# Fitting a nanobody to an Aliiglaciecola acetyltransferase

An arginine sits on a loop of the target, offering a positive charge beside a patch of hydrophobic side chains. That target is an N-acetyltransferase domain-containing protein from Aliiglaciecola, and the binder is a nanobody. All structures and outcomes here are computed predictions, with nothing measured at the bench.

Target sequence: MSCTGTLVAQTERLNIRKVTTAEAFFILELVNDPDWIRHIGDRDIHNQADARRFIEDGPFVSYQKNGFGLYVFCDNRKNRPMGVCGMLQRTFLDAPDIGYAILPAYRRKGFTFEACQGVLQADCQRLGLKKVHAIISKENTQSINLIERLGFTFTKVIQHQQTDTLLYSFFK

Starting nanobody: EVKLVESGGGLVQPGGSLRLSCAASGSIFRFYIMGWYRQTPGKQRDLVADIYDNGSTNYGDSVKGRFTISRDNTKNTVYLQMNSLKPEDTAVYYCYGFLYFGATYWGQGTQVTVSS

This is the structural model for those sequences.
């Protein structure tokens, strides 16, 4: 079954949609990717049933409670899932922060930048957001470069997981 | 349905100790963050302590050195050991948990009262 979640944004090459349980296999692959594990951690998602529960307990709840959440971005021709992009609401931040991940096969083709730009434009307008954050470890130069290209500016260093972490901000 | 249930609150004299517990039910996934906020009437909730699934901890300035947070990832349970309690620690203590791509969940709160 093709990706059929509610459309959030469209870009030149991407459809950006709310995640559904139809993406369970894609989510399983993504959350077990080495970069996901290194930056986010192992969530003990071992099969498609676990992935469906992750979608139900994670993104679905975030959409209901926050009005935003993690979206899947898909190739607009074949509608195949490629990665995720969306916002989270953390207790220690005064505005949502953006996060993303992409399968290795689609990296270094500008897709993550395009997806993040689409989400920022759509959700900031829809929700009336004036500010969005990004929190990034100082060693993650690829994410720093991406966020700066998106128009985020460095704000300060914060403590996150007992390490110094960079806080960037985007003002709409 | 994900629920957080606190226990271990009560009345204690200054200098005493309490241990709070909070268990999550309805989720098969370990929370990314579990922790505690507290609130006195008319004030905002303040961070007491939280702990990430990798064991990293944060403490509010007023509780450092007196409180210790820990978690059992296999039970999705967080604990707060509160020592050397002071009257200003009197508050409702709320458990919270964050599912990274989901939401922040809050317990119903447990009263801690420190009075001579």

Numbering runs sequentially along each chain, without an antibody scheme. Residues belong to the binder unless marked as the target's.

At the start, D53 in the CDR2 loop pairs with that arginine, target R43. CDR1 lies against target R53 and F54, while CDR3 reaches target W36, I40, L70 and L88. Each round mutates the parent, the best design so far, and mutations carry forward only when they yield a new parent.

## Round 1: Y100E and G102D

Is Y100E with G102D an upgrade?

Result: No, a steep predicted downgrade. In the parent's CDR3, Y100 rests on target I40 and L88, and the G102 backbone hydrogen-bonds to target S62. The mutant has no reliable pose, perhaps because acids suit these hydrophobic surroundings poorly.

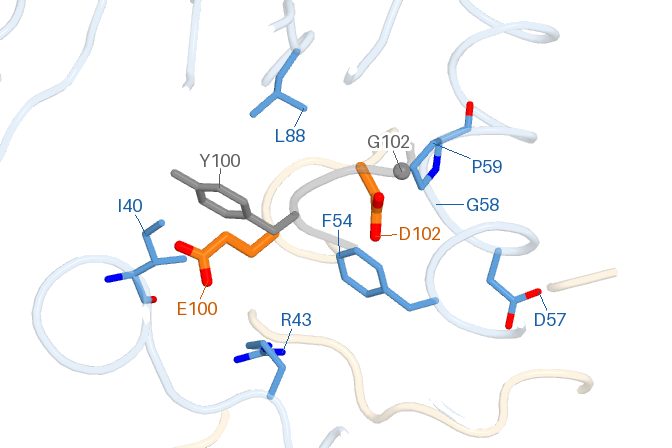
Y100E and G102D near target I40, F54 and L88, with old side chains gray, new ones orange and target residues blue. Each close-up shows one of several predicted models, with close polar atoms joined by dashes; only those that persist from model to model count as bonds in the text.

## Round 2: F29R and F98Y

Do F29R and F98Y make the binder stick better?

Result: No, predicted binding is far worse. F29 in CDR1 normally nestles among target I45, D50, R53 and F54, whereas F98 in CDR3 only grazes the target. No convincing complex emerges, possibly because arginine replaces a well-packed ring with a charge near target R53.

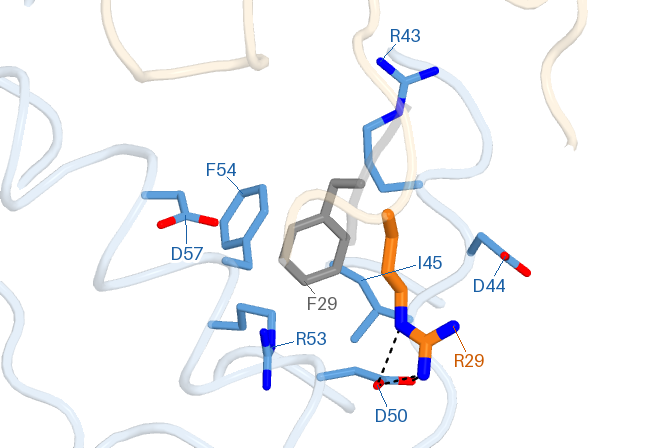
F29R beside target I45, R53 and F54.

## Round 3: T57P and F98Y

How do T57P and F98Y look for binding?

Result: Poor; predicted binding deteriorates. In CDR2, proline keeps the backbone hydrogen bond to target Q162 but loses the one from threonine's side chain. S56 also loses its bond to target Q161, and Y98 still only skims the surface.

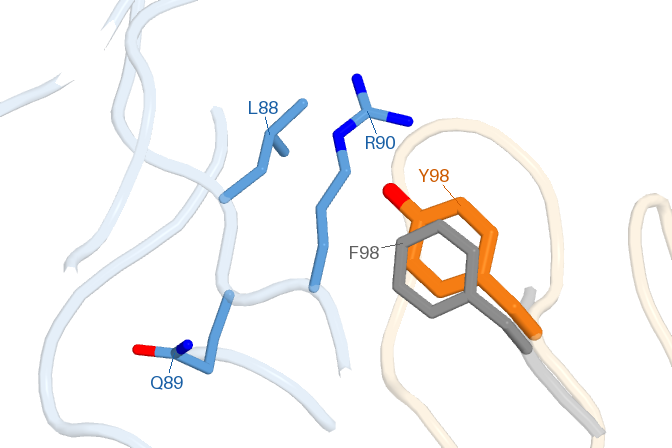
F98Y beside target L88, Q89 and R90.

## Round 4: F29L, Y32W and G102Y

Are F29L, Y32W and G102Y an upgrade?

Result: No, a major predicted downgrade. The mutations remove the packed F29 ring, the hydroxyl of Y32, which hydrogen-bonds to target Q161, and the glycine beside target S62. Tyrosine may crowd that last spot, but without a dependable pose the cause stays open.

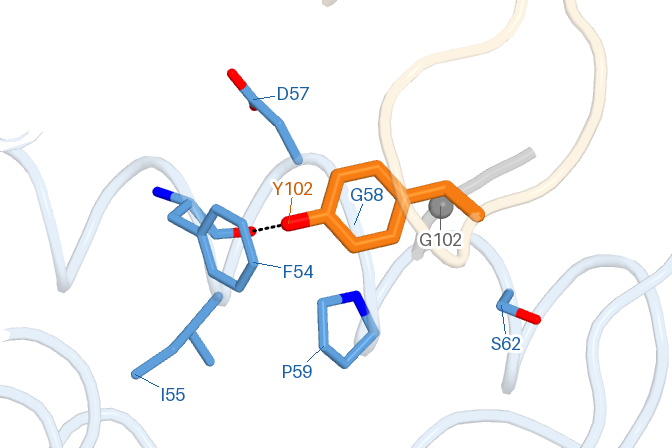
G102Y near target G58, P59 and S62.

## Round 5: Y100P and F101W

Do Y100P and F101W tighten binding?

Result: Yes, predicted binding improves, making this the new parent. W101 keeps phenylalanine's contacts with target W36, I40, L70 and L88, exchanging target F54 for G99. P100 gives up tyrosine's packing and just brushes target L88. The larger ring may fill the hydrophobic patch better, or proline may steady CDR3.

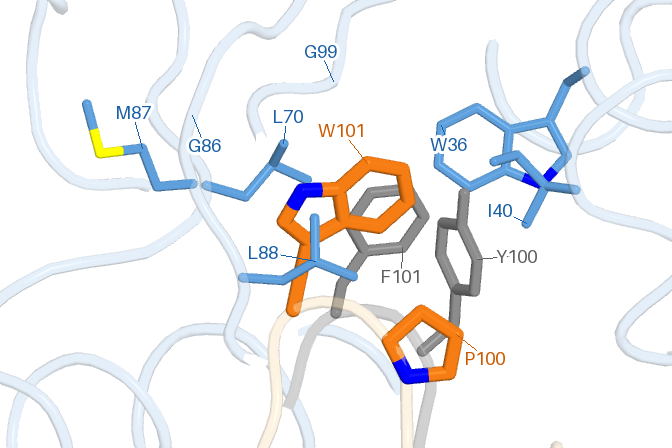
Y100P and F101W by target W36, I40, L70 and L88.

## Round 6: I33L, D53E and F98E

How do I33L, D53E and F98E look?

Result: Promising; predicted binding improves, and this becomes the parent. L33 in CDR1 reaches target F92, which isoleucine did not, and E53 retains the salt bridge to target R43. E98 loses phenylalanine's packing on target L88 but stays against R90 and hydrogen-bonds to the backbone and side chain of target T91, suggesting that this loop welcomes polar partners. Y32 switches its bond from target Q161 to R90.

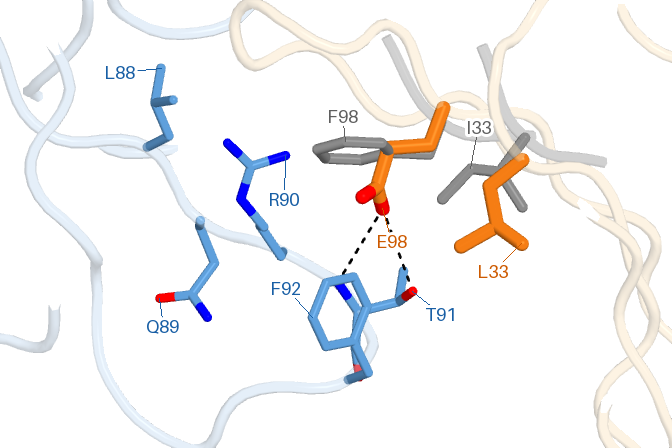
I33L and F98E beside target R90, T91 and F92.

## Round 7: Y32I, L33R and Y96F

Do Y32I, L33R and Y96F make an upgrade?

Result: No, a severe predicted downgrade. I32 cannot hydrogen-bond to target R90, and F96 in CDR3 loses tyrosine's packing on target T91. R33 stays on target F92 and bonds to T91, while E98 trades its bonds to target T91 for a salt bridge with R90. The new contacts apparently fail to repay the losses.

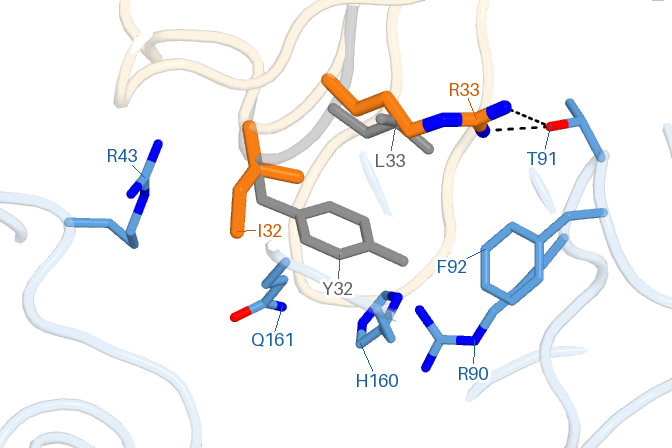
Y32I and L33R near target R90, T91 and F92.

## Round 8: F29I and P100D

Do F29I and P100D help the binder hold on?

Result: No, predicted binding is worse. I29 keeps target R53 and F54 but no longer reaches R43 or I45. P100, which in this parent packs on target I40 and R43, becomes an aspartate that bridges to R43 and leaves I40. The lost packing may outweigh the charge pairing.

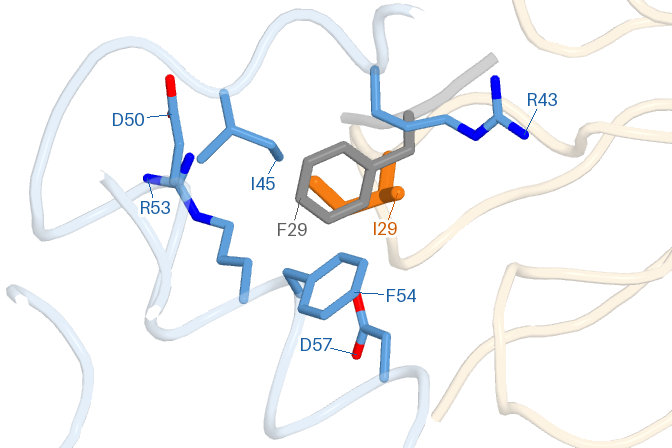
F29I among target R43, I45, R53 and F54.

## Round 9: G26W and E53W

What is the outlook for G26W and E53W?

Result: Very poor; predicted binding collapses, with no trustworthy pose. In the parent, the G26 backbone in CDR1 bonds to target R53, and E53 pairs with target R43. Tryptophan cannot form that salt bridge and may be too bulky at either site.

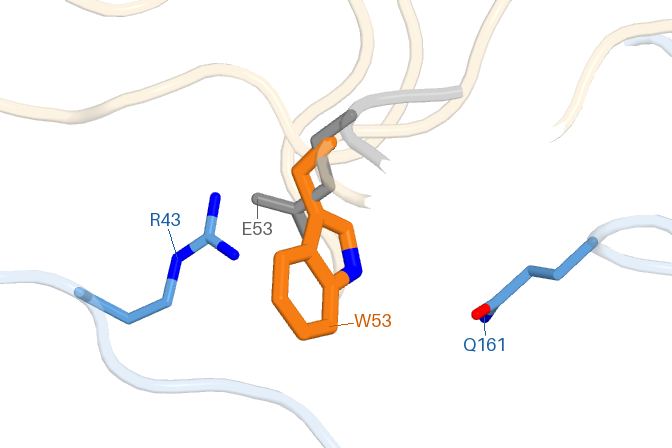
E53W near target R43 and Q161.

## Round 10: L33I and Y105A

Is L33I with Y105A an upgrade?

Result: No, a large predicted downgrade. Isoleucine, branched closer to the backbone, again falls short of packing on target F92. In CDR3, alanine forfeits the hydrogen bond from Y105 to the target D57 backbone and its packing on target V61. Either loss could matter.

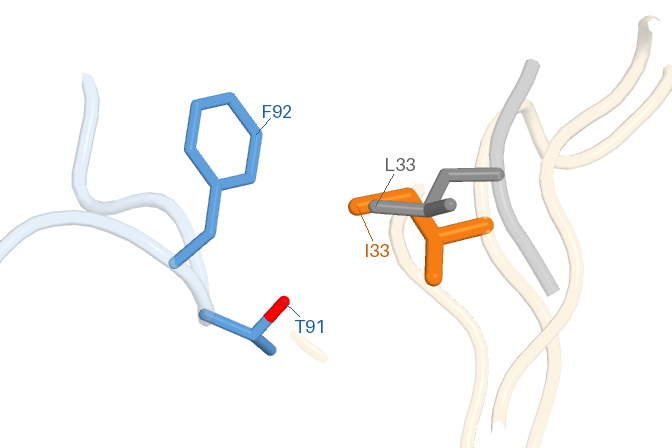
L33I beside target T91 and F92.

## Round 11: Y52R and S56R

Do Y52R and S56R strengthen binding?

Result: No, predicted binding is much worse. Y52 lies against target H160 and Q161, and S56 against target Q161 and Q162. The mutant finds no credible pose, so long, positive side chains may fit poorly on this face of CDR2.

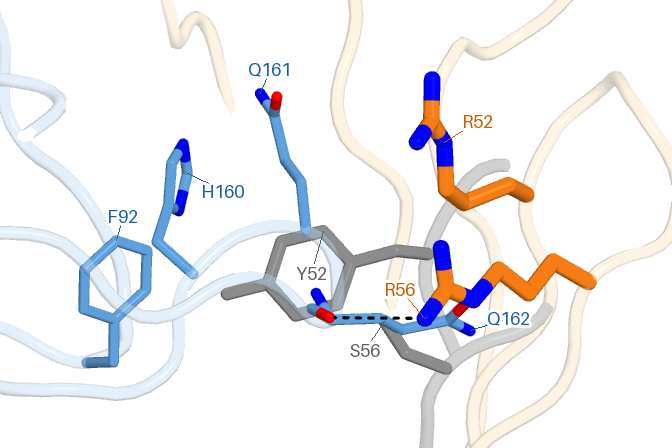
Y52R and S56R near target H160, Q161 and Q162.

## Round 12: F29I and R30Y

How does F29I with R30Y look?

Result: Very poor; predicted binding falls sharply. I29 leaves phenylalanine's site and touches target D57 instead. Y30 removes a positive charge near target R43 but loses arginine's hydrogen bonds to target D42 and R43. That may explain why this fares worse than the earlier F29I pairing.

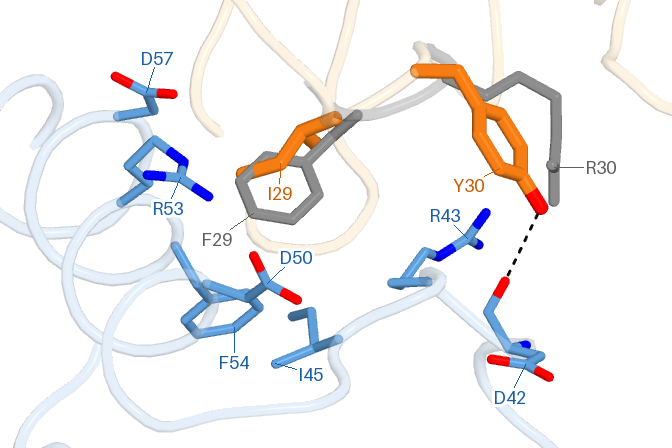
F29I and R30Y near target D42, R43, F54 and D57.

## Round 13: T57N and Y96Q

Are T57N and Y96Q an upgrade?

Result: No, a heavy predicted downgrade. Position 57 hardly meets target Q162 before or after, but Q96 loses tyrosine's packing on target T91. Y32, L33 and framework Y37 also lose contacts along target R90 to F92, suggesting a wider loosening.

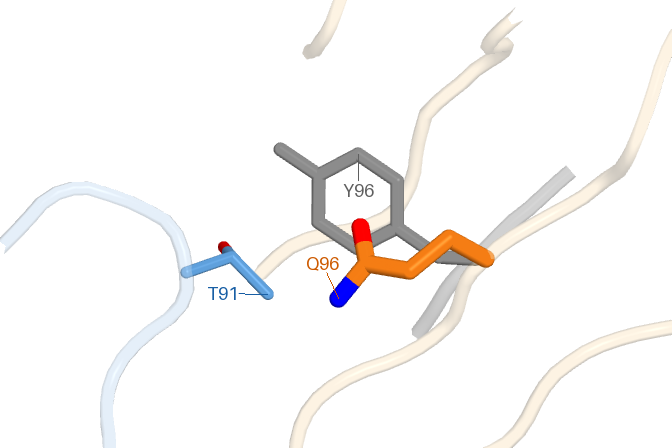
Y96Q beside target T91.

## Round 14: N54D and A103P

Do N54D and A103P give a better grip?

Result: Yes, predicted binding improves, giving a new parent. In CDR2, N54 only grazes target Q161, whereas D54 packs on target Q161 and Q162 and hydrogen-bonds to the latter. In CDR3, P103 keeps alanine's contacts with target G58 and V61 and adds S62. Its ring may both fill space and stiffen the loop, though either mutation could drive the gain.

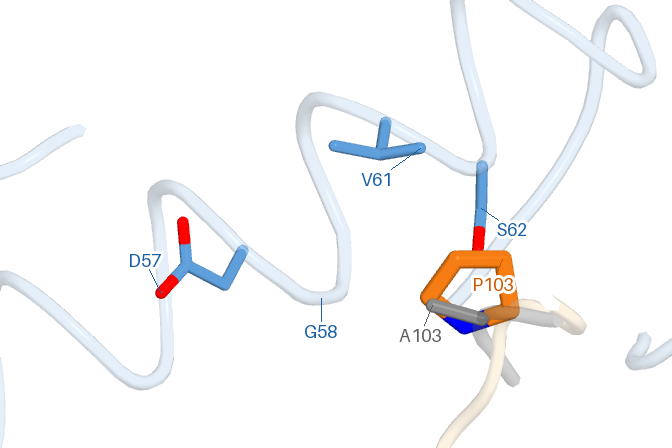
A103P against target G58, V61 and S62.

## Round 15: D54N and W101M

How do D54N and W101M look for binding?

Result: Poor; predicted binding declines. Restoring asparagine removes the hydrogen bonds to target Q162. W101 packs on target R43 and F54 in this parent, whereas flexible M101 settles against target W36, I40, L70 and L88. Reaching that patch appears insufficient to offset the losses.

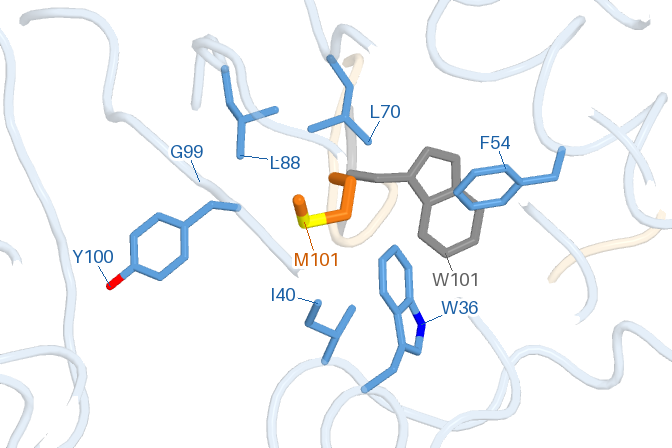
W101M among target W36, I40, F54, L70 and L88.

## Round 16: I28K and Y32D

Is I28K with Y32D an upgrade?

Result: No, more of a predicted sidegrade, so the parent stays. In CDR1, K28 keeps isoleucine's packing on target R53, adds target D50 and hydrogen-bonds to the target D44 backbone. D32 loses tyrosine's bond to target R90. The effects may cancel, or both may be small.

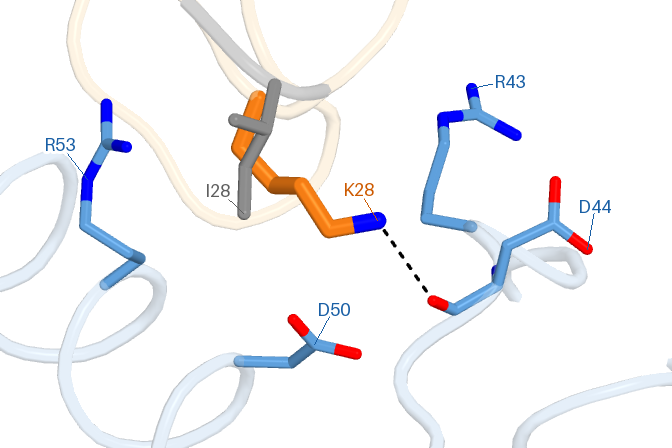
I28K near target D44, D50 and R53.

## Round 17: Y52H, P100M and T104H

Do Y52H, P100M and T104H make the binder stick better?

Result: No, predicted binding is far worse. In the parent, Y52 packs on target H160 and Q161, and T104 on target T91. P100 touches target I40 and R43, and its backbone bonds to target R90. Losing proline may loosen CDR3, but no clear pose remains to show the cause.

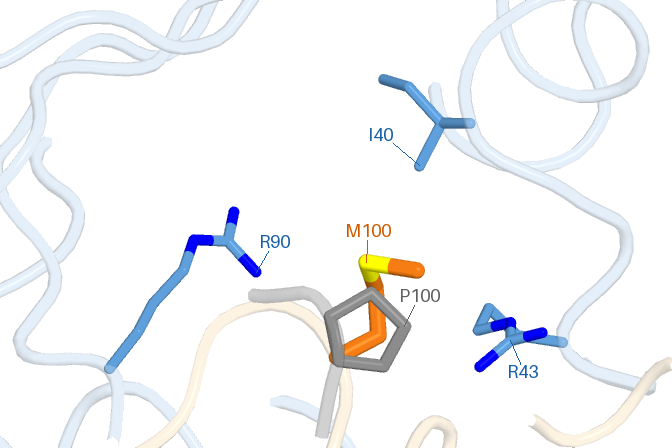
P100M near target I40, R43 and R90.

## Round 18: I28R and Y105F

How do I28R and Y105F look?

Result: Very poor; predicted binding drops steeply, with no secure pose. Arginine replaces the isoleucine resting on target R53, though lysine's charge was tolerated there alongside Y32D. Phenylalanine lacks the hydroxyl for bonding to the target D57 backbone, a plausible cause that would also fit the Y105A round.

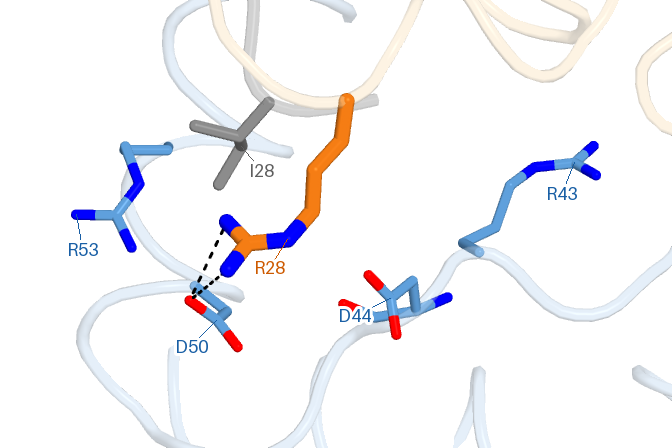
I28R near target R43, D50 and R53.

## What this target wants

The best design comes from round 14 and carries I33L, D53E, N54D, F98E, Y100P, F101W and A103P. It is predicted to bind far better than the start, with a confidently modelled interface.

Final nanobody: EVKLVESGGGLVQPGGSLRLSCAASGSIFRFYLMGWYRQTPGKQRDLVADIYEDGSTNYGDSVKGRFTISRDNTKNTVYLQMNSLKPEDTAVYYCYGELPWGPTYWGQGTQVTVSS

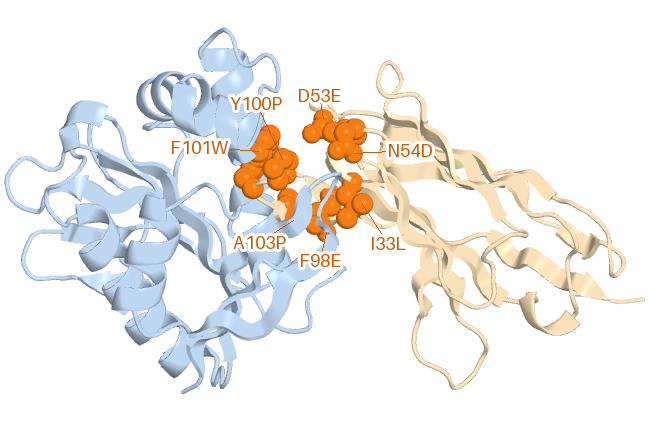
The final complex, with the target pale blue, the binder pale orange and side chains that differ from the start as orange spheres.

Every round combines mutations, so preferences at single positions are inferences. The predictions favor aromatic F29 and W101 against target F54, with rigid prolines at 100 and 103. Around target R43 they favor an acid at 53 and the hydrogen bonds of R30.

Along target R90 to F92, the preferred partners are leucine at 33, tyrosine at 96 and glutamate at 98. Y52, a small S56 and D54 suit target H160 to Q162, while Y105 offers a hydroxyl to the target D57 backbone. Positions 28 and 32 appear to allow some variation.

The predictions discourage replacing F29 or Y105, enlarging G26 or G102, and putting arginines at 52 and 56. They also warn against giving up established packing or hydrogen bonds for a new salt bridge.